The target is UPF0102 protein A2621_00360 from Alphaproteobacteria, possibly a single domain of it. Its binding site spans a helix and the neighboring strands and loops. The binder is a nanobody, numbered sequentially along its chain rather than by an antibody scheme.

Target sequence: MKTDKSQRGTLSYKKGLWAEEWGALVLRLKGHRILEKRYKTPGGEIDLITETLDHIVFVEVKARATLSEAAYALTPKQKSRLHTAALYYLQRNPSVKKCRFDVLLVKPGSFPVHLKNILWNE

Starting nanobody: QVQLQESGGGLVQPGGSLRLSCAASGSGFRIYVMGWYRQVPGKERELVATIDSRGVTYFADSARGRFTISRGNAKNTVYLQMNNLKPEDTAVYYCWSVARGGEWESTWGQGTQVTVSS

Predicted structure:
């Protein structure tokens, strides 16, 4: 067995690959169904698109050294790109559900911080 | 809550034109995009054209070059000008919007029939 010689394993956290998979796992545990990962559009990319009973949720996953939600905000440019990509998705996948934008802050060894409904226009 | 009211559908001969309009009403909302979808019975709704709050338009291949989309000045109204209509354009045309009052919501109109036949 390849792992018999390992110390008790800690999954190595890498931005991009593991952040999105960890985020997807956490959201599944919270009752989300994953619709898309790394959804690319001409105007931007969305890390995860998920569905709950009541919502379509557009999720940005951020790997950070700290999980303080007060110290984290999306820049106007980041918000604009998420907005554009979300509209691109909805045009091709229309839904009757409400939509929201969430940020999931992840750090290895810590439970993620889930900031709900964080994208405001104006 | 936003509500959509369509008008302008009807019967037209091949090669003819129609102008559809859709007015969004209600209070406490901001519209990000408006547009038109169409549906032939037994098929899924398909995008025709959209216009966002910056005036950027998008057209499906079947509509590009024959249809134009515009917004009314200072109003939450969108117009679809359909020229050189063909029998395959026969469908129910639905106005569609994405708007925010609290959360983002998409809203559909009730649809207006467009029939292209000789």
């Amino acid at each position: 067995m390849k792992t018999d010689k390992s110390q008790r394993g800690t999954l190595s956290y890498k931005k991009g690959l593991w952040a999105e998979e960890w985020g997807a796992l956490v959201l599944r545990l919270k009752g989300h169904r994953i619709l898309e990962k790394r959804y690319k559009t001409p105007g931007g990319e969305i890390d995860l698109i998920t569905e709950t009973l009541d919502h379509i949720v557009f999720v940005e996953v951020k790997a950070r050294a700290t999980l303080s939600e007060a110290a984290y905000a999306l820049t106007p440019k980041q918000k604009s790109r998420l907005h554009t990509a979300a509209l691109y998705y909805l045009q091709r996948n229309p839904s009757v559900k409400k939509c929201r934008f969430d940020v999931l802050l992840v750090k290895p060894g810590s439970f993620p911080v889930h900031l709900k409904n964080i994208l405001w226009n104006e | 809550q936003v509500q959509l009211q369509e008008s302008g559908g009807g019967l037209v001969q091949p090669g003819g034109s129609l102008r559809l309009s859709c007015a969004a009403s209600g209070s406490g909302f901001r519209i990000y995009v408006m547009g038109w979808y169409r549906q032939v019975p037994g098929k899924e709704r398909e995008l025709v054209a959209t216009i966002d709050s910056r005036g950027v338009t998008y057209f499906a291949d079947s509509a590009r070059g024959r249809f134009t989309i515009s917004r009314g000045n200072a109003k939450n109204t969108v117009y679809l000008q359909m020229n050189n209509l063909k029998p395959e354009d026969t469908a129910v045309y639905y106005c569609w919007s994405v708007a925010r009052g609290g959360e983002w919501e998409s809203t559909w109109g009730q649809g207006t029939q467009v029939t292209v036949s000789s």

The target's helix presents His83, Leu87, Leu90 and Gln91. Nearby lie the loop bearing Pro94 and Ser95 and the strand bearing Lys98 and Cys99. All structures and binding effects here are computational estimates that experiments would have to confirm. Each variant is built on the running best and compared with it.

## Variant 1: Y58M+S106L

Predicted binding is far weaker with Y58M+S106L. In the starting design, CDR2 Tyr58 rests against the target's Arg92, and CDR3 Ser106 hydrogen-bonds to the target's backbone at Ser95. Leucine has no hydroxyl for such a bond, which may matter. However, the variant cannot be placed reliably on the target, and neither mutation can be singled out.

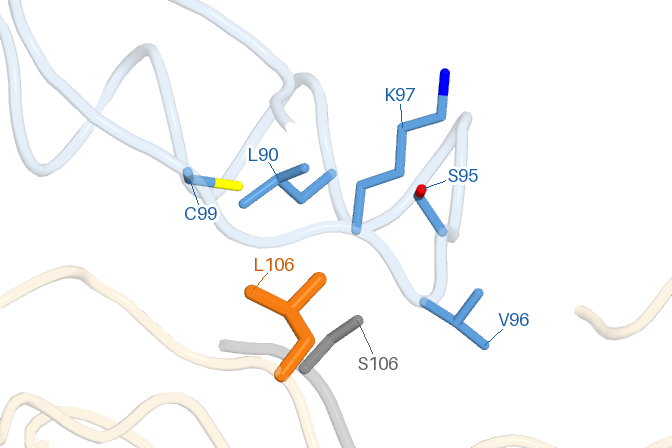
S106L near the target's Ser95, Val96 and Lys97, with the old side chain gray, the new one orange and target residues blue. Only one of the repeated predictions is pictured each time, with dashes for its possible hydrogen bonds; the discussion ignores those that don't recur across predictions.

## Variant 2: Y32L

Y32L is favored by the calculation and becomes the running best. In CDR1, Tyr32 lies against the target's His83 and Leu87, whereas leucine keeps only the Leu87 contact. The binder's Arg30 also stops packing against the target's Glu122. A compact aliphatic group may suit this helix surface, but the contacts alone do not explain the gain.

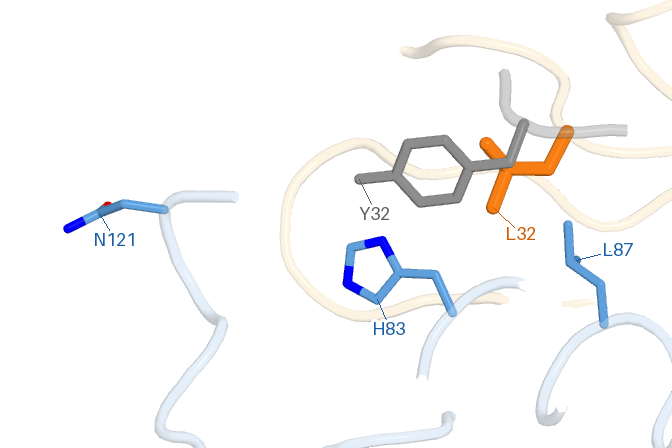
Y32L with the target's His83, Leu87 and Asn121.

## Variant 3: Y58W+W96I

The calculation strongly disfavors Y58W+W96I. Before the change, Tyr58 meets the target's Arg92, and CDR3 Trp96 covers the target's Leu90, Gln91 and Pro94. Afterward, no dependable binding arrangement emerges. Isoleucine is probably too small to replace the broad indole ring, though this pair cannot separate that loss from the added bulk at 58.

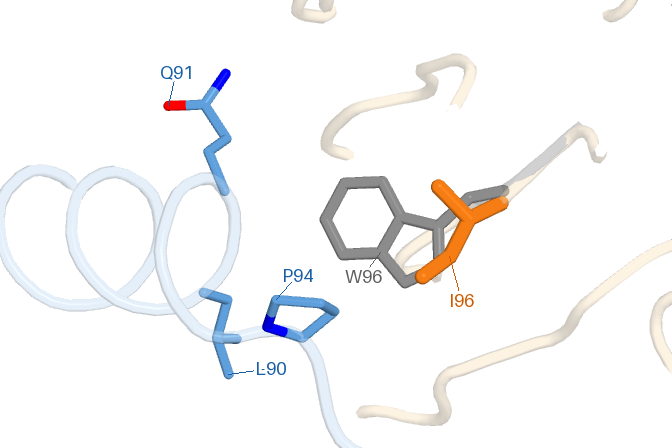
W96I, laid onto the earlier design's pose, with the target's Leu90, Gln91 and Pro94.

## Variant 4: E105Y

With E105Y, predicted binding is stronger, and the mutation joins Y32L in the running best. Glu105 in CDR3 forms a salt bridge with the target's Lys98, while tyrosine only grazes that lysine, so the contacts offer no clear reason for the improvement. One possibility is that the salt bridge is worth little, since charged groups must give up water to pair.

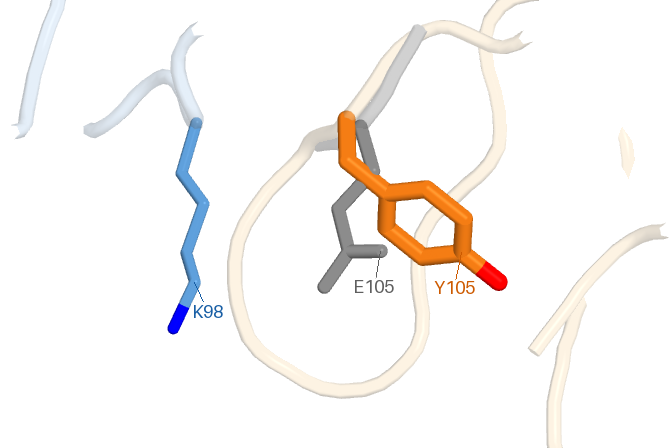
E105Y beside the target's Lys98.

## Variant 5: W104Y

W104Y makes predicted binding much weaker. Trp104 in CDR3 nestles among the target's His83, Ala86, Leu87, Leu90 and Phe101, and its backbone hydrogen-bonds to that of the target's Cys99. With tyrosine, the model finds no trustworthy placement for the binder. A smaller ring tipped with a hydroxyl probably fills this largely nonpolar pocket poorly, even though the substitution looks conservative.

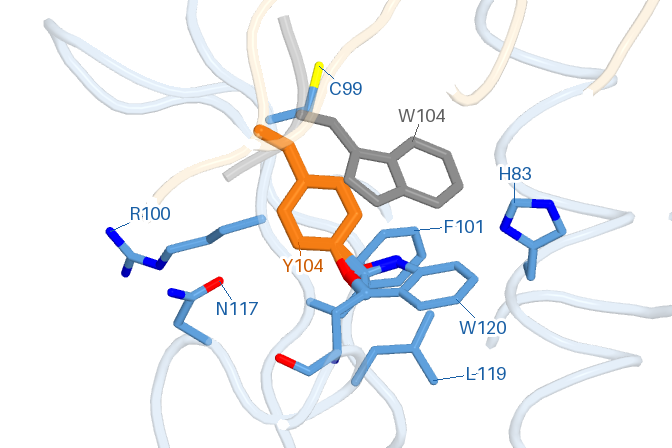
W104Y among target residues including His83, Cys99 and Phe101.

## Variant 6: V33A

V33A leaves predicted binding about the same and is not kept. Valine and alanine at this CDR1 position both just brush the target's Leu87 and Gln91. Trimming the side chain costs little, which suggests that valine contributes little here.

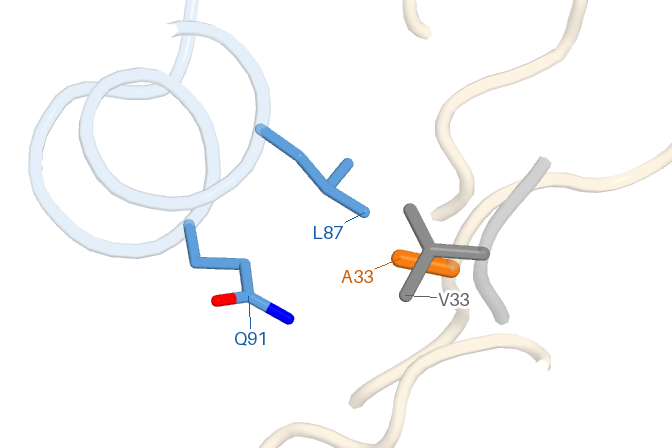
V33A facing the target's Leu87 and Gln91.

## Variant 7: W96M

The calculation disfavors W96M. Where tryptophan lies firmly against the target's Leu90, Gln91 and Pro94, methionine only skims Leu90 and Pro94. New contacts, from the binder's Tyr37 to the target's Gln91 and from the binder's Glu103 to the target's Lys98, do not compensate. The position seems to need a broad surface as well as hydrophobicity.

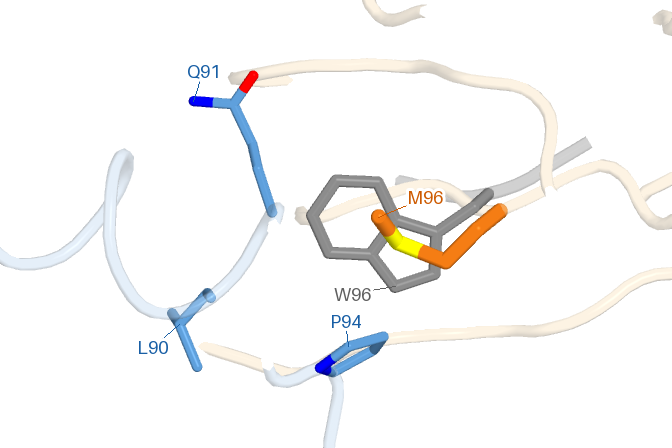
W96M with the target's Leu90, Gln91 and Pro94.

## Variant 8: V33E

V33E is heavily disfavored by the calculation. Glutamate presses against the target's Leu87, which valine scarcely reaches. Meanwhile, the binder's Leu32 loses Leu87, and its Thr50 loses both its hydrogen bond and its packing with the target's Gln91. A carboxylate beside a nonpolar side chain is probably costly to desolvate, and it appears to unsettle its neighbors.

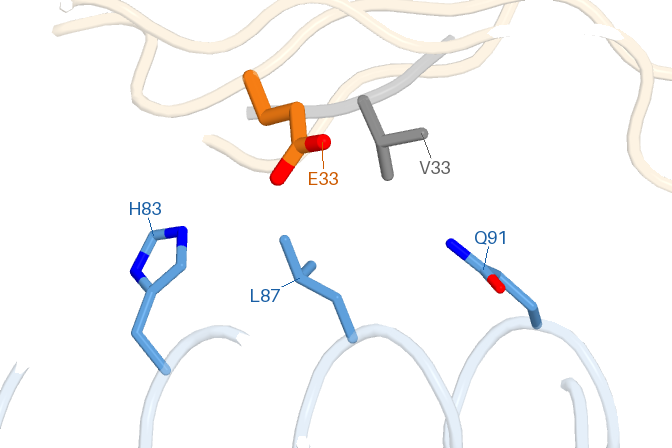
V33E near the target's His83, Leu87 and Gln91.

## Variant 9: V33M

Predicted binding is stronger with V33M, which is added to the running best. Methionine turns valine's glancing contacts with the target's Leu87 and Gln91 into real packing. Taken together, the substitutions at 33 suggest that extra reach helps when the side chain is uncharged and nonpolar: alanine adds no reach, and glutamate brings a charge with it.

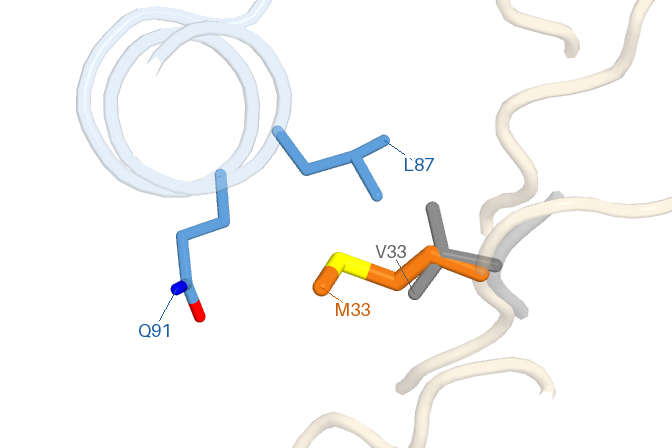
V33M beside the target's Leu87 and Gln91.

## Variant 10: G102A

G102A is essentially neutral in the calculation, so glycine stays. Gly102 in CDR3 lightly touches the target's Trp120, and alanine is just as marginal against Leu119. The binder's Trp96 picks up packing with the target's Pro94, without evident benefit. The loop seems to accept a methyl group without making use of it.

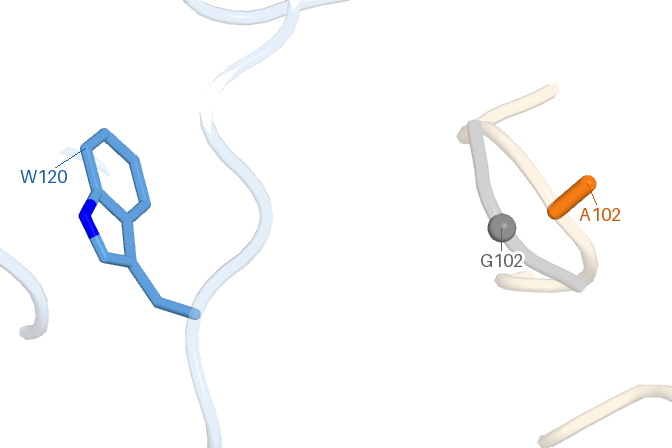
G102A near the target's Trp120.

## Variant 11: G101R+S106Q

The calculation favors G101R+S106Q, and both mutations enter the running best. Neither glycine nor arginine at CDR3 position 101 holds a lasting target contact. Ser106 hydrogen-bonds only to the target's Ser95 backbone. Glutamine keeps that bond, adds bonds to the Ser95 side chain and Lys97 backbone, and rests against Ser95.

Elsewhere, the binder's Trp108 gains a hydrogen bond to the Ser95 backbone, while its Tyr58 and Trp96 settle against the target's Gln91 and Pro94, respectively. Glutamine's longer reach and its amide, both donor and acceptor, offer a plausible explanation, but neither mutation is tested alone.

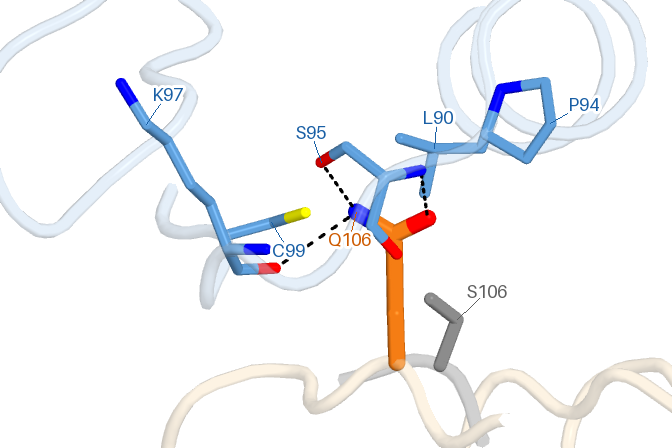
S106Q with target residues including Pro94, Ser95 and Lys97.

## Variant 12: Y58L+V98T

Predicted binding hardly changes with Y58L+V98T, and the pair is set aside. Leucine at 58 meets the target's Gln91 as tyrosine does. In CDR3, swapping a methyl of Val98 for threonine's hydroxyl loosens contact with the target's Leu87 and Leu90, while the binder's Met33 regains packing with Gln91. Small opposing effects could be cancelling.

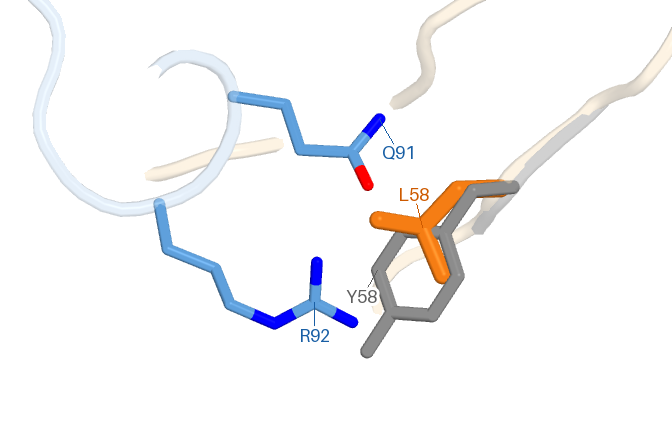
Y58L beside the target's Gln91 and Arg92.

## Variant 13: Y58K

Y58K is neither favored nor disfavored by the calculation and is not retained. Lysine preserves tyrosine's contact with the target's Gln91 but brings a positive charge close to the target's Arg92. The binder's Arg100 also loses a hydrogen bond to the target's Trp120 backbone. Surrounding water may soften the repulsion.

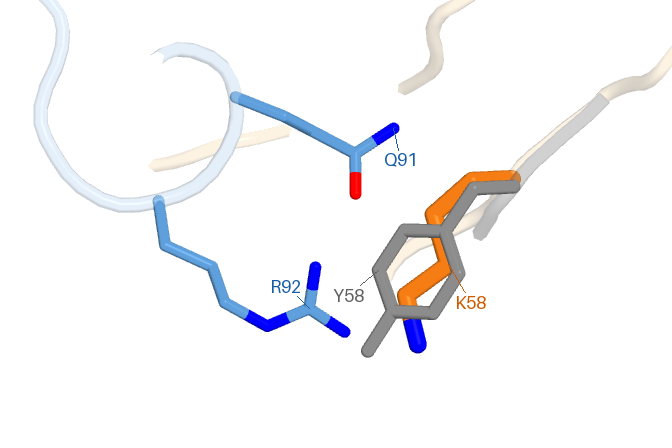
Y58K near the target's Gln91 and Arg92.

## Variant 14: Y105W

With Y105W, predicted binding holds roughly steady, and tyrosine remains. In the running best, Tyr105 now lies against the target's Lys98, and tryptophan does the same. Either ring can cover a lysine's hydrocarbon stem, so the larger one apparently adds little.

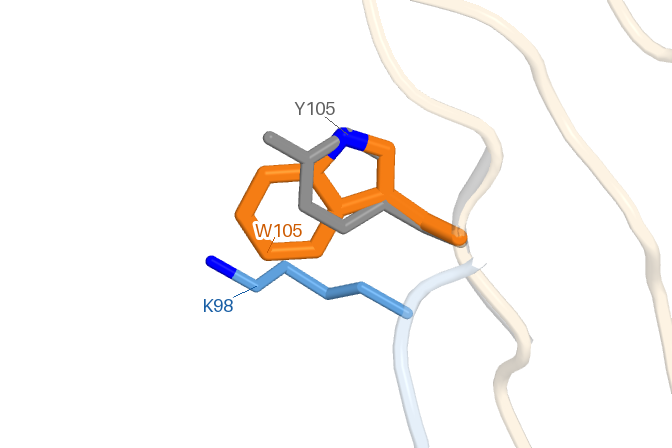
Y105W beside the target's Lys98.

## Variant 15: Y58W

Y58W alone makes no appreciable difference to predicted binding and is not adopted. Tryptophan touches the target's Gln91 more lightly than tyrosine does, while the binder's Met33 gains packing there. This tolerance points toward W96I as the main problem in variant 3, although the background design differs.

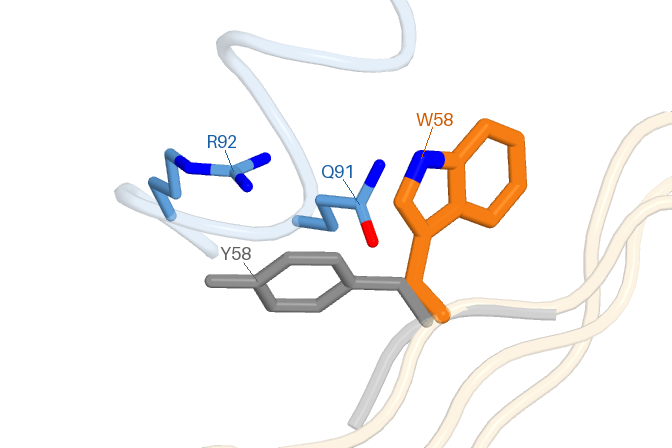
Y58W with the target's Gln91 and Arg92.

## Variant 16: G102H

The calculation is largely indifferent to G102H, so the running best stands. Glycine grazes the target's Leu119 and Trp120, whereas the histidine variant makes a backbone hydrogen bond with Asn117. The binder's Glu103 trades contact with the target's Trp120 for the target's Arg100. The loop appears to exchange contacts without a net gain.

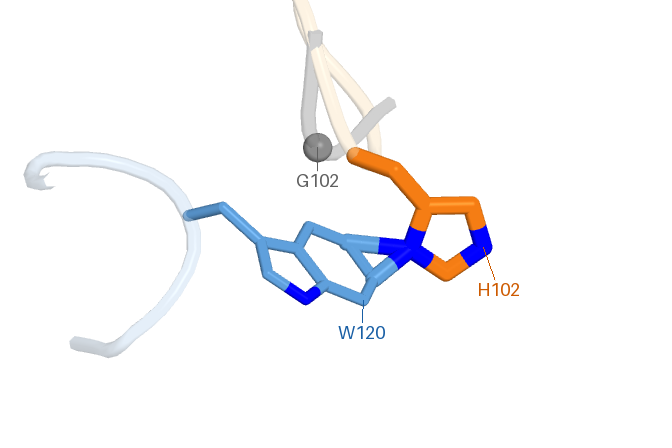
G102H near the target's Trp120.

## The overall best design

Variant 11 is the best design. It carries Y32L+V33M+G101R+E105Y+S106Q, its modelled interface is confident, and its predicted binding is far stronger than that of the starting nanobody.

Final sequence: QVQLQESGGGLVQPGGSLRLSCAASGSGFRILMMGWYRQVPGKERELVATIDSRGVTYFADSARGRFTISRGNAKNTVYLQMNNLKPEDTAVYYCWSVARRGEWYQTWGQGTQVTVSS

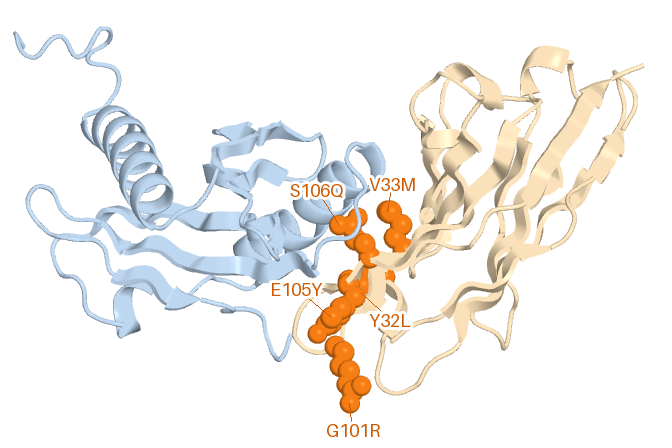
The whole final complex, with the target pale blue, the binder pale orange and side chains that differ from the start as orange spheres.

The predictions favor a nonpolar core against the target's helix. Binder Trp104 fills the pocket between that helix and Phe101, and binder Trp96 covers Leu90, Gln91 and Pro94. Beside them, the calculation prefers leucine to tyrosine at 32 and a long, uncharged methionine at 33, facing the target's Leu87.

Around this core, the model holds the target's Gln91 with hydrogen bonds from binder Tyr37 and Thr50. It favors an aromatic ring at 105 against the target's Lys98, with binder Glu103 supplying a salt bridge to that lysine. Glutamine at 106, introduced together with Arg101, suits the polar groups of the target's Ser95 loop. Binder positions 58 and 102 accept varied side chains with little predicted effect. The changes to avoid, on these predictions, are shrinking either core tryptophan and placing a negative charge at 33.